# Side-chain variants of a nanobody against sigma factor SigD

The starting design is a 120-residue nanobody that sits with all three CDR loops against a largely helical surface of its target, RNA polymerase sigma factor SigD from Nocardiaceae. The structures and binding effects described here, however plausible, are computed rather than measured.

Target sequence: MTKLQRPDALDGLEVAARHGGAASKARLYCAVRPLAVRRARVELEPHAAELVADAVCRSVVNSVPGRAASDGSLVRLVHSTTRRLIDRTDSKSRIGLPAEIEALPERLREVLIMRLIVGLDVDDTAVVLGRTHAQVLVEQHRALATLSAVAAAAAS

Starting design: QLQLQESGPGLVKPSETLSLTCTVSGGSVKKLVYYWGWIRQPPGKGLEWIGHINSYGQTKYNPSLENRVTISVDTSKNQFSLKLSSVTAADTAVYYCARGRVGQSDFWHRGQGTLVTVSS

Predicted structure:
Amino acid sequence: MTKLQRPDALDGLEVAARHGGAASKARLYCAVRPLAVRRARVELEPHAAELVADAVCRSVVNSVPGRAASDGSLVRLVHSTTRRLIDRTDSKSRIGLPAEIEALPERLREVLIMRLIVGLDVDDTAVVLGRTHAQVLVEQHRALATLSAVAAAAAS
Amino acid sequence: QLQLQESGPGLVKPSETLSLTCTVSGGSVKKLVYYWGWIRQPPGKGLEWIGHINSYGQTKYNPSLENRVTISVDTSKNQFSLKLSSVTAADTAVYYCARGRVGQSDFWHRGQGTLVTVSS
């Protein structure tokens, strides 16, 4: 069981950045950036992924003053902004999906990307993908089983 | 066939950082299906899991060690590494690198191991 990052870490940094100066905004920027770059590197070559990550961070940090509690978790905004900016990136910068996950059903692939590549916990993954906690657990199990079965078959 | 080879100093002074590298051949650290980890066995004692990492840098560490442990992966060299800071004599052990597979958490393919002694 991985305890790398808690959902409330971003939410706390959002609160601080809403009313704080440059240092608070820089801490939020630094917390957001790894999530964006890890996601972008799934589909984009490294330089383009860095550019996307910086643009995501600027967009997210600039949006904080206008956000209300009803707007949901900041991690959802990070994900949706990242997806939007990836989609707008020149096709020449695209590298395609990792082969292991390319053949997975989209729903399972999305769970593996969030859990194993981006590194979100179950609750954040549920928020980002619009699923329940239970759905994420079930889909993660199915995705991992499928991934393991494909690896075993390739070895034979 | 998969081969895991530990390398690094066999002697480390107290308070310094233990640093080991595992070189993987016959397999790839890039495969998302695999975890790459470190396990140790102090003399006369049982095996202790230290932690593991996947090809995208996501780590999980033994809570008793997590403040002193860093595991990293270098996909370009097909290697992963362990750093354990602030070592004491209690960290003397045979250190193994190992591969685990998602969905089969009970099975780790281990290297031969390397003895690391913490001594003045």
């Amino acid at each position: 069981m991985t305890k790398l990052q808690r959902p409330d870490a971003l939410d706390g940094l959002e609160v601080a950045a809403r009313h704080g100066g440059a240092a608070s905004k820089a801490r939020l920027y630094c917390a957001v950036r790894p999530l964006a770059v890890r996601r972008a590197r799934v589909e984009l070559e490294p330089h383009a992924a860095e550019l996307v990550a910086d643009a995501v961070c600027r967009s997210v940090v600039n949006s904080v003053p206008g956000r209300a509690a009803s707007d949901g978790s900041l991690v959802r905004l990070v994900h949706s902004t990242t997806r939007r900016l990836i989609d707008r990136t020149d096709s020449k910068s695209r590298i395609g999906l990792p082969a292991e996950i390319e053949a997975l059903p989209e729903r399972l692939r999305e769970v593996l990307i969030m859990r194993l590549i981006v590194g979100l916990d179950v609750d954040d993954t549920a928020v980002v993908l619009g699923r329940t906690h239970a759905q994420v657990l079930v889909e993660q199990h199915r995705a991992l089983a499928t991934l393991s079965a494909v690896a075993a078959a390739a070895a034979s | 066939q998969l081969q895991l080879q530990e390398s690094g100093p066999g002697l480390v002074k107290p308070s310094e950082t233990l640093s080991l590298t595992c070189t993987v051949s016959g397999g790839s650290v890039k495969k998302l299906v695999y975890y790459w980890g470190w396990i140790r066995q102090p003399p006369g004692k049982g095996l202790e899991w230290i932690g593991h990492i996947n090809s995208y840098g996501q780590t999980k560490y033994n809570p008793s060690l997590e403040n002193r442990v860093t595991i990293s992966v270098d996909t370009s060299k097909n290697q992963f590494s362990l750093k354990l800071s602030s070592v004491t004599a209690a960290d003397t052990a045979v250190y193994y690198c190992a591969r685990g597979r998602v969905g089969q958490s009970d099975f780790w393919h281990r290297g031969q191991g390397t003895l690391v002694t913490v001594s003045s």

Numbering runs sequentially along each chain and follows no antibody scheme. In the binder's CDR1, Leu32 and Val33 hydrogen-bond through their backbones to target Glu100, with Leu32 resting on target Leu116 and Val33 on target Leu147 and Ser148. In CDR2, Asn54, Tyr56 and Gln58 line the target stretch from Leu116 to Gly119, while Lys60 meets the target's N-terminus. In CDR3, Val102 lies against target Leu144, and its backbone hydrogen-bonds to target Ser148. Each design is compared with the baseline, meaning the best design so far.

Design 1. The mutation is valine in place of binder Lys60, which lies against target Met1 and Thr2. In the model it appears to impair binding, and the starting design remains the baseline. The variant cannot be placed reliably on the target, so its contacts are unknown. A short, branched side chain may lack the reach of lysine, and it also gives up the charge.

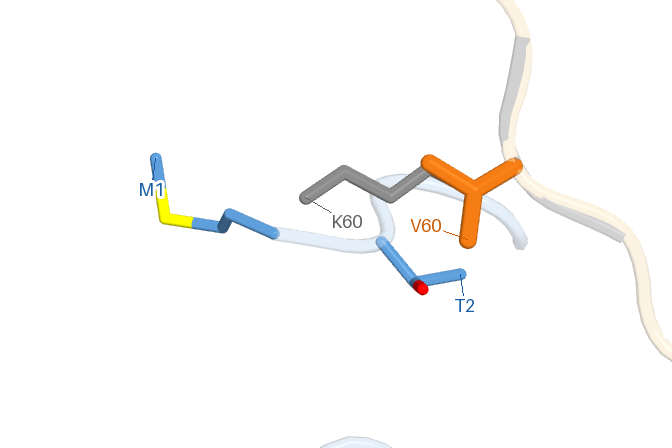
Valine (orange) in place of binder Lys60 (gray), overlaid on the earlier pose, with target Met1 and Thr2 in blue. Here and below, any dashes link polar atoms that lie close in one sampled model; the description keeps to bonds found in a majority of the models.

Design 2. Phenylalanine goes in place of binder Asn54, which hydrogen-bonds to the backbone of target Leu116. This mutation within CDR2 is predicted to disfavor binding and is not kept. No trustworthy arrangement of the complex emerges. A phenyl ring cannot supply the amide's hydrogen bond, which is a likely cost, and its bulk may add to the difficulty.

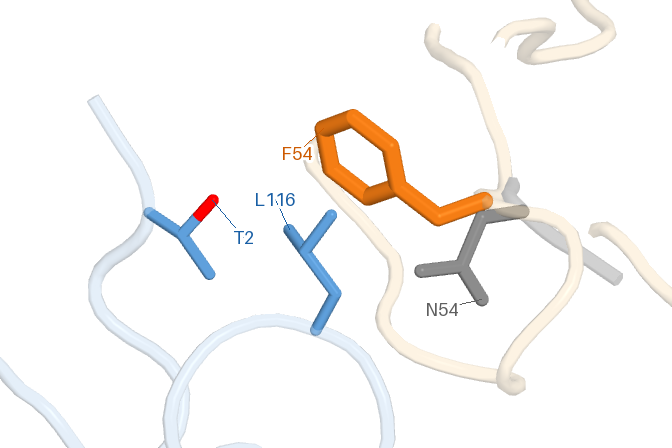
Phenylalanine in place of binder Asn54, overlaid on the earlier pose near target Thr2 and Leu116.

Design 3. Tyrosine in place of binder Lys60 offers an aromatic ring where lysine touches target Met1 and Thr2. The variant is expected to engage the target less strongly than the baseline does, and is set aside. Its position on the target is uncertain. Tyrosine is long and has a polar tip, so those features alone seem insufficient to stand in for lysine.

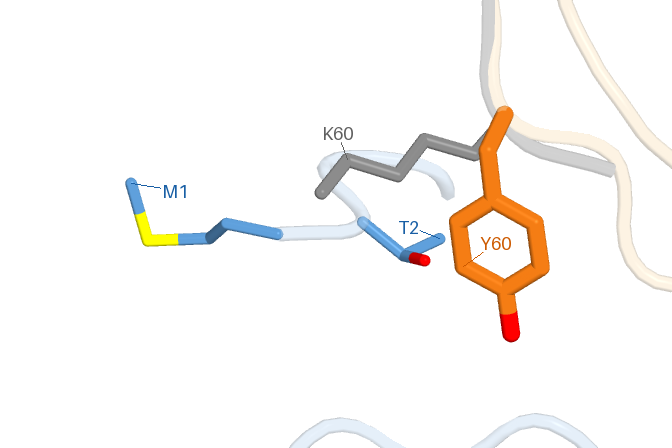
Tyrosine in place of binder Lys60, overlaid on the earlier pose beside target Met1 and Thr2.

Design 4. Tryptophan in place of binder Lys60 brings the largest side chain to the same contact with target Met1 and Thr2. The computed call is that binding is down, so lysine stays. The model settles on no dependable binding mode. Extra nonpolar surface apparently does not make up for losing a flexible, charged chain.

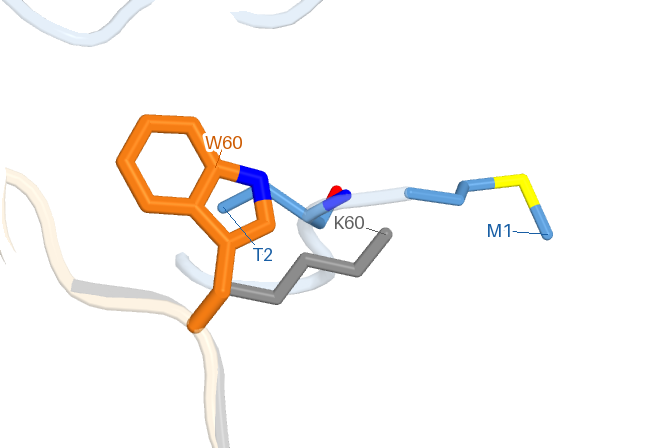
Tryptophan in place of binder Lys60, overlaid on the earlier pose beside target Met1 and Thr2.

Design 5. Leucine in place of binder Asn54 keeps roughly the same shape but removes the amide that bonds to the backbone of target Leu116. The variant shows poorer predicted binding and is dropped. Its contacts cannot be read with confidence. Because leucine is much nearer to asparagine in size than phenylalanine is, lost polarity looks a better explanation for both results than bulk alone.

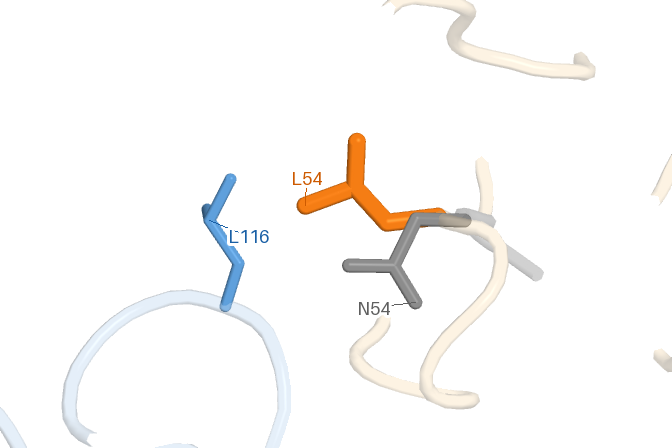
Leucine in place of binder Asn54, overlaid on the earlier pose next to target Leu116.

Design 6. Isoleucine in place of binder Asn54 puts a beta-branched hydrocarbon at the site of that hydrogen bond to target Leu116. With it, the binder is predicted to grip the target worse, and the baseline stands. The docking is again unresolved. Three differently shaped nonpolar residues all fall short, which suggests that the target backbone here needs a polar partner.

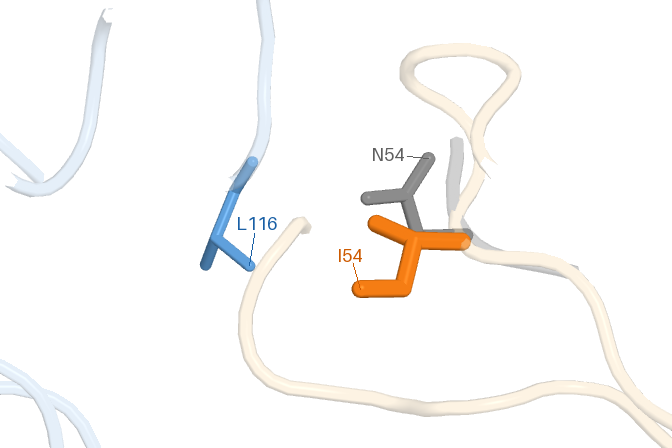
Isoleucine in place of binder Asn54, overlaid on the earlier pose next to target Leu116.

Design 7. What is modeled here is threonine, small and polar, in place of binder Lys60, the neighbor of target Met1 and Thr2. It appears to weaken predicted binding and is not carried forward. There is no reliable complex to inspect. Every replacement for this lysine sacrifices both charge and flexibility, so the results cannot say which matters more.

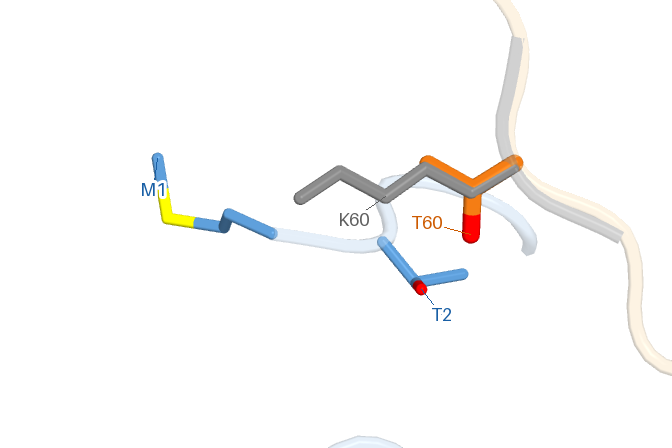
Threonine in place of binder Lys60, overlaid on the earlier pose beside target Met1 and Thr2.

Design 8. Phenylalanine in place of binder Tyr56 removes only the hydroxyl from a residue that rests on target Ile117. The mutation is computed to disfavor binding, so tyrosine is retained. The variant's placement is too doubtful to define new contacts. The hydroxyl seems to contribute, although the baseline shows no hydrogen bond from it to the target that would explain why.

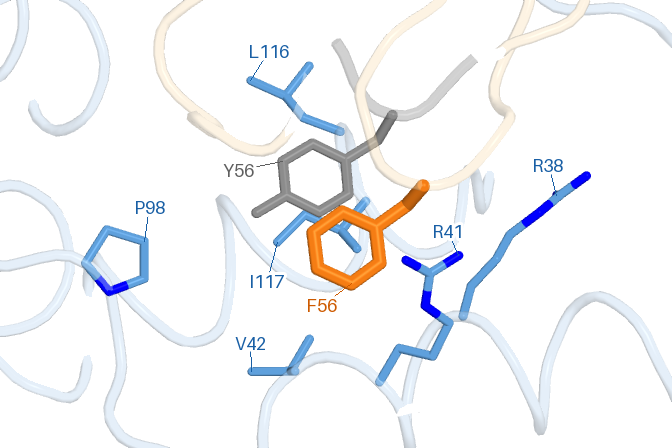
Phenylalanine in place of binder Tyr56, with target residues including Arg38, Pro98, Leu116 and Ile117.

Design 9. Isoleucine goes in place of binder Gln58, which hydrogen-bonds to the backbone of target Ile117 and touches target Gly119. This variant is predicted to engage the target far more strongly than the starting design does, and it becomes the baseline. Ile58 gives up the hydrogen bond and nestles against target Arg38, Ile117 and Gly119. The likely reason is that a compact hydrophobic side chain covers this patch, perhaps including the aliphatic stem of the arginine, better than a flexible amide can.

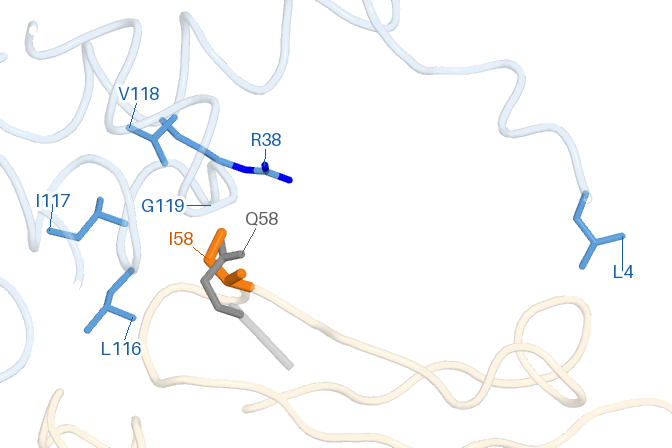
Isoleucine in place of binder Gln58, with target Leu4, Arg38 and Leu116 through Gly119.

Design 10. Phenylalanine in place of binder Tyr56, which still leans on target Ile117, is now combined with Ile58. The prediction is that binding is down against the new baseline, and tyrosine stays. The ring keeps its contact with Ile117, but binder Leu32 loses one that it makes with target Leu147 in the baseline. Removing the hydroxyl may subtly alter how the whole nanobody sits.

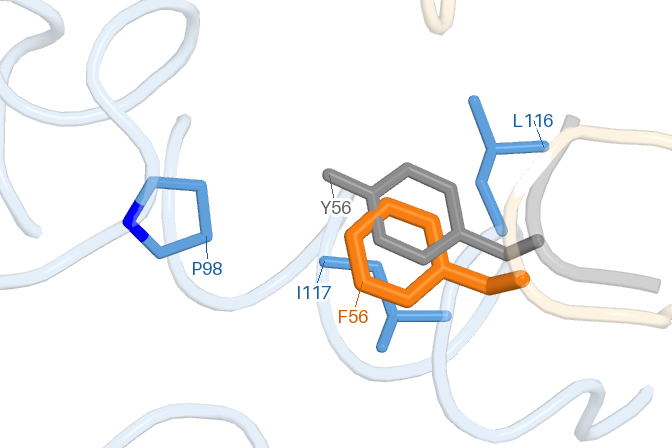
Phenylalanine in place of binder Tyr56, with target Pro98, Leu116 and Ile117.

Design 11. Tryptophan goes in place of binder Leu32, whose side chain touches target Leu116 and Leu147 while its backbone bonds to target Glu100. The variant shows far poorer predicted binding and is discarded. The model finds no convincing way to seat it. Leucine probably fits a confined hydrophobic space between the target leucines, where an indole ring would be too large.

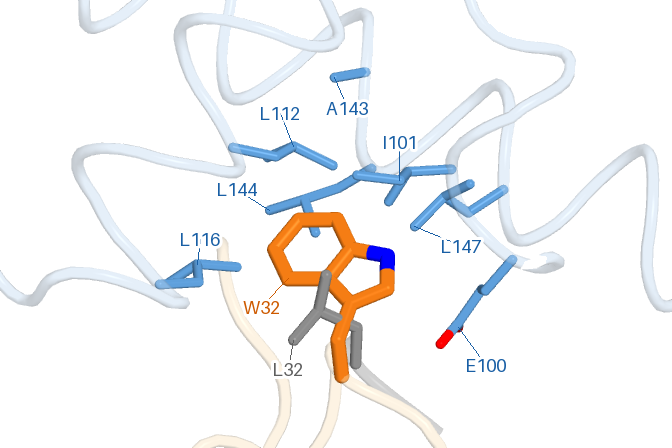
Tryptophan in place of binder Leu32, overlaid on the earlier pose among target residues including Glu100, Leu116 and Leu147.

Design 12. Glutamate in place of binder Gly103 adds a side chain at a CDR3 position with no consistent target contact. With it, the binder is expected to grip the target better, and Glu103 joins Ile58 in the baseline. The glutamate hydrogen-bonds to both the side chain and the backbone of target His141, and lies against that residue and target Leu144. It plausibly extends the interface along this helix, with the carboxylate supplying polar bonds and the methylene groups supplying packing.

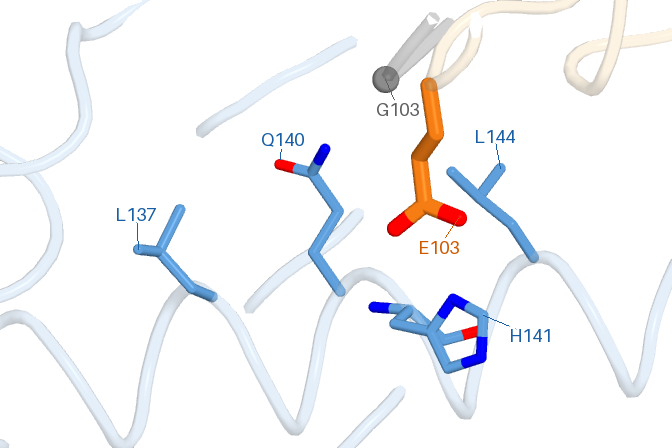
Glutamate in place of binder Gly103, with target Leu137, Gln140, His141 and Leu144.

Design 13. Leucine in place of binder Val33 lengthens a side chain that now touches target Leu147. As modeled, it appears to leave binding about the same, and the baseline keeps valine. Leu33 meets target Ser148 instead, while binder Glu103 loses its bond to the backbone of target His141. The position seems to tolerate a slightly larger hydrocarbon, with contacts rearranging for no net gain.

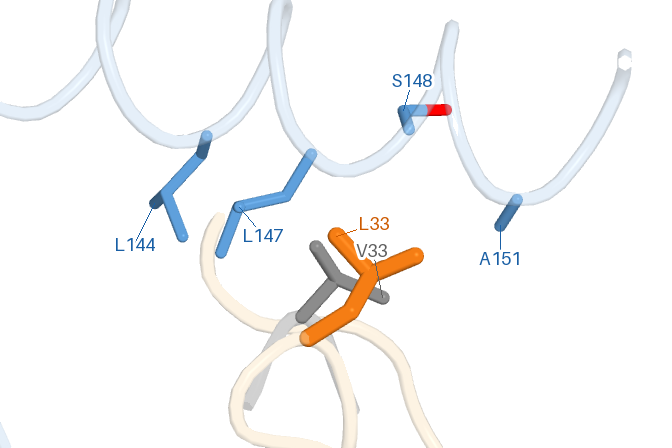
Leucine in place of binder Val33, with target Leu144, Leu147, Ser148 and Ala151.

Design 14. Aspartate goes in place of binder Trp108, a CDR3 residue that makes no lasting contact with the target. The mutation is predicted to favor binding and is carried into the baseline. Asp108 has no regular target partner either, so direct contacts do not explain the gain. An effect on the shape of CDR3 or on overall charge is possible but unproven.

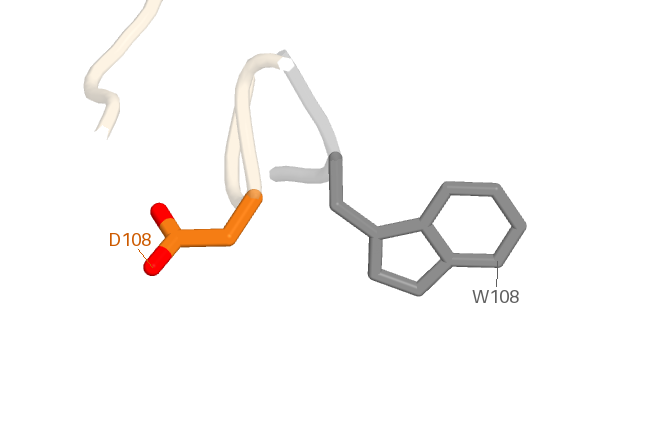
Aspartate in place of binder Trp108, with no target residue near enough to be drawn.

Design 15. Isoleucine in place of binder Tyr56 exchanges the aromatic residue on target Ile117 for a branched aliphatic one. The variant is computed to engage the target far less strongly than the baseline does, and is not kept. Its orientation on the target is undetermined. Taken with the phenylalanine results, this suggests that hydrophobicity alone is insufficient and that the site prefers the whole phenol group.

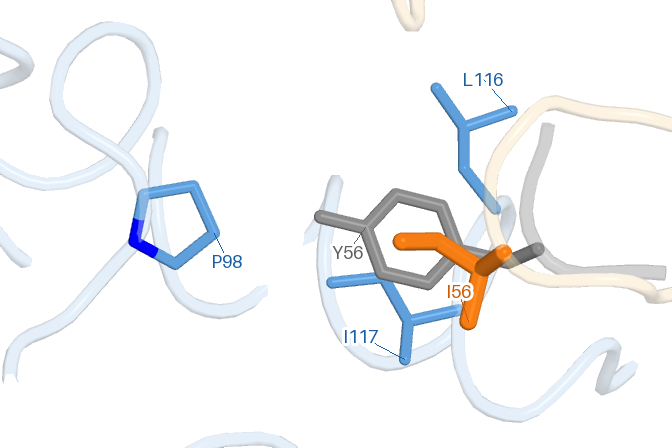
Isoleucine in place of binder Tyr56, with target Pro98, Leu116 and Ile117.

Design 16. Methionine goes in place of binder Glu103, which in this baseline hydrogen-bonds to target Gln140 as well as His141, and rests against His141 and Leu144. The modeled call is that binding is down, so glutamate remains. The binder shifts, with Met103 touching target His141, Leu144 and Ala145, and binder Val33 picking up target Ser148 and Ala151. The added packing apparently fails to repay the lost hydrogen bonds.

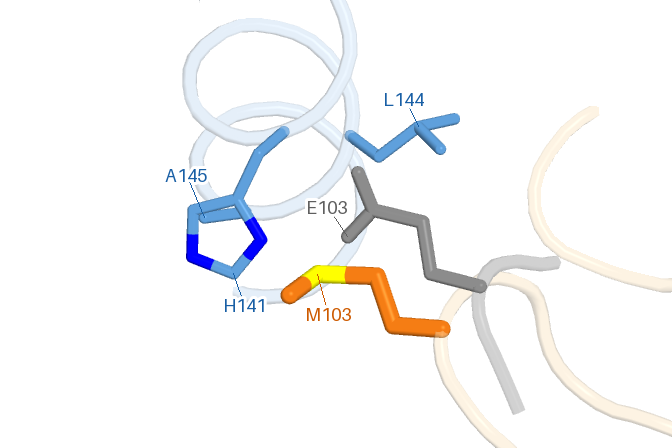
Methionine in place of binder Glu103, with the earlier binder overlaid on the new pose near target His141, Leu144 and Ala145.

Design 17. Threonine in place of binder Ile58 keeps the beta branch but makes the residue against target Arg38, Ile117 and Gly119 smaller and polar. The variant shows much poorer predicted binding, and isoleucine stays. Thr58 hydrogen-bonds to the backbone of target Leu116 and Ile117, the nanobody moves, and binder Glu103 loses its bonds to target Gln140 and His141. As with glutamine, polar bonding here seems a poor substitute for hydrophobic packing, and it may also draw CDR3 out of position.

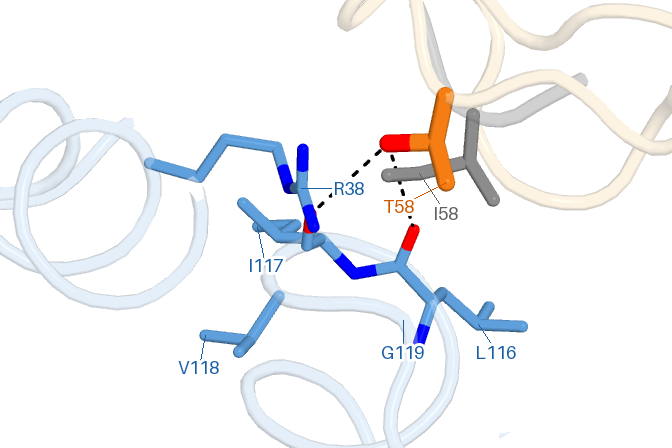
Threonine in place of binder Ile58, with target Arg38 and Leu116 through Gly119.

Design 18. Aspartate in place of binder Val33 puts a charge where valine contacts target Leu147. With it, the binder is predicted to grip the target worse, and the baseline is unchanged. Asp33 hydrogen-bonds to target Ser148, but the Leu147 contact disappears, as does the backbone bond from binder Leu32 to target Glu100. Since leucine is tolerated here, the likely problem is a carboxylate beside a nonpolar surface.

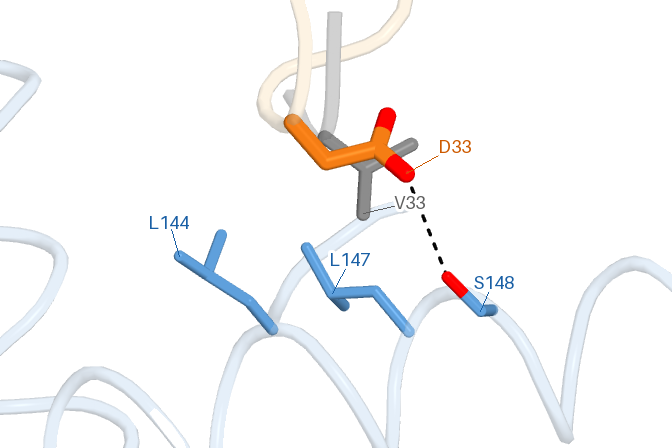
Aspartate in place of binder Val33, with target Leu144, Leu147 and Ser148.

The best design overall is design 14, which carries isoleucine in place of Gln58, glutamate in place of Gly103 and aspartate in place of Trp108. It ranks far above the start in predicted binding, and its interface is modeled with confidence.

Final design: QLQLQESGPGLVKPSETLSLTCTVSGGSVKKLVYYWGWIRQPPGKGLEWIGHINSYGITKYNPSLENRVTISVDTSKNQFSLKLSSVTAADTAVYYCARGRVEQSDFDHRGQGTLVTVSS

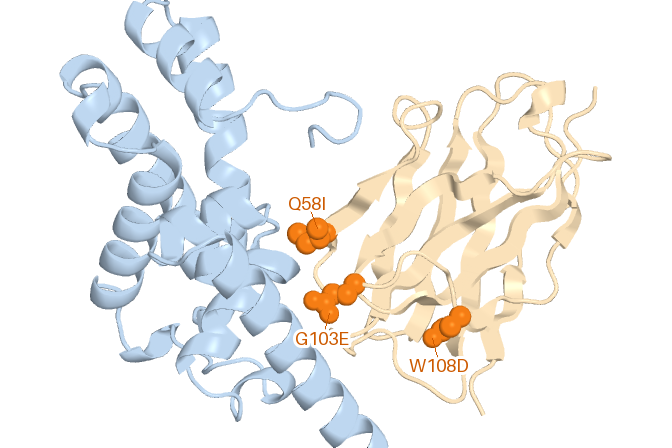
The whole final complex, with the target pale blue, the binder pale orange and the side chains that differ from the start as orange spheres.

The predictions favor a binder that covers the target's hydrophobic Leu116, Ile117, Leu144 and Leu147 and places hydrogen bonds around them. In CDR2, that means isoleucine at position 58 against target Arg38, Ile117 and Gly119, tyrosine at 56 on target Ile117, and asparagine at 54 to meet the backbone of target Leu116. In CDR1, they favor modest aliphatic side chains near target Leu147: leucine at 32 and valine at 33, where leucine does about as well.

In CDR3, the favored residue at 103 is glutamate, bonding to target Gln140 and His141, and aspartate is preferred to tryptophan at 108 for reasons that remain unclear. The final model also has binder Arg101 bonding to target Ser148 and binder Val102 against target Leu116 and Leu144, though neither position is varied.

The predictions argue against nonpolar residues at binder position 54, polar ones at 58, a bulky ring at 32, an acid at 33, and trading the carboxylate at 103 for packing alone. They also discourage replacing Tyr56 or Lys60, although the lysine is varied only in the starting design and is not among the final contacts.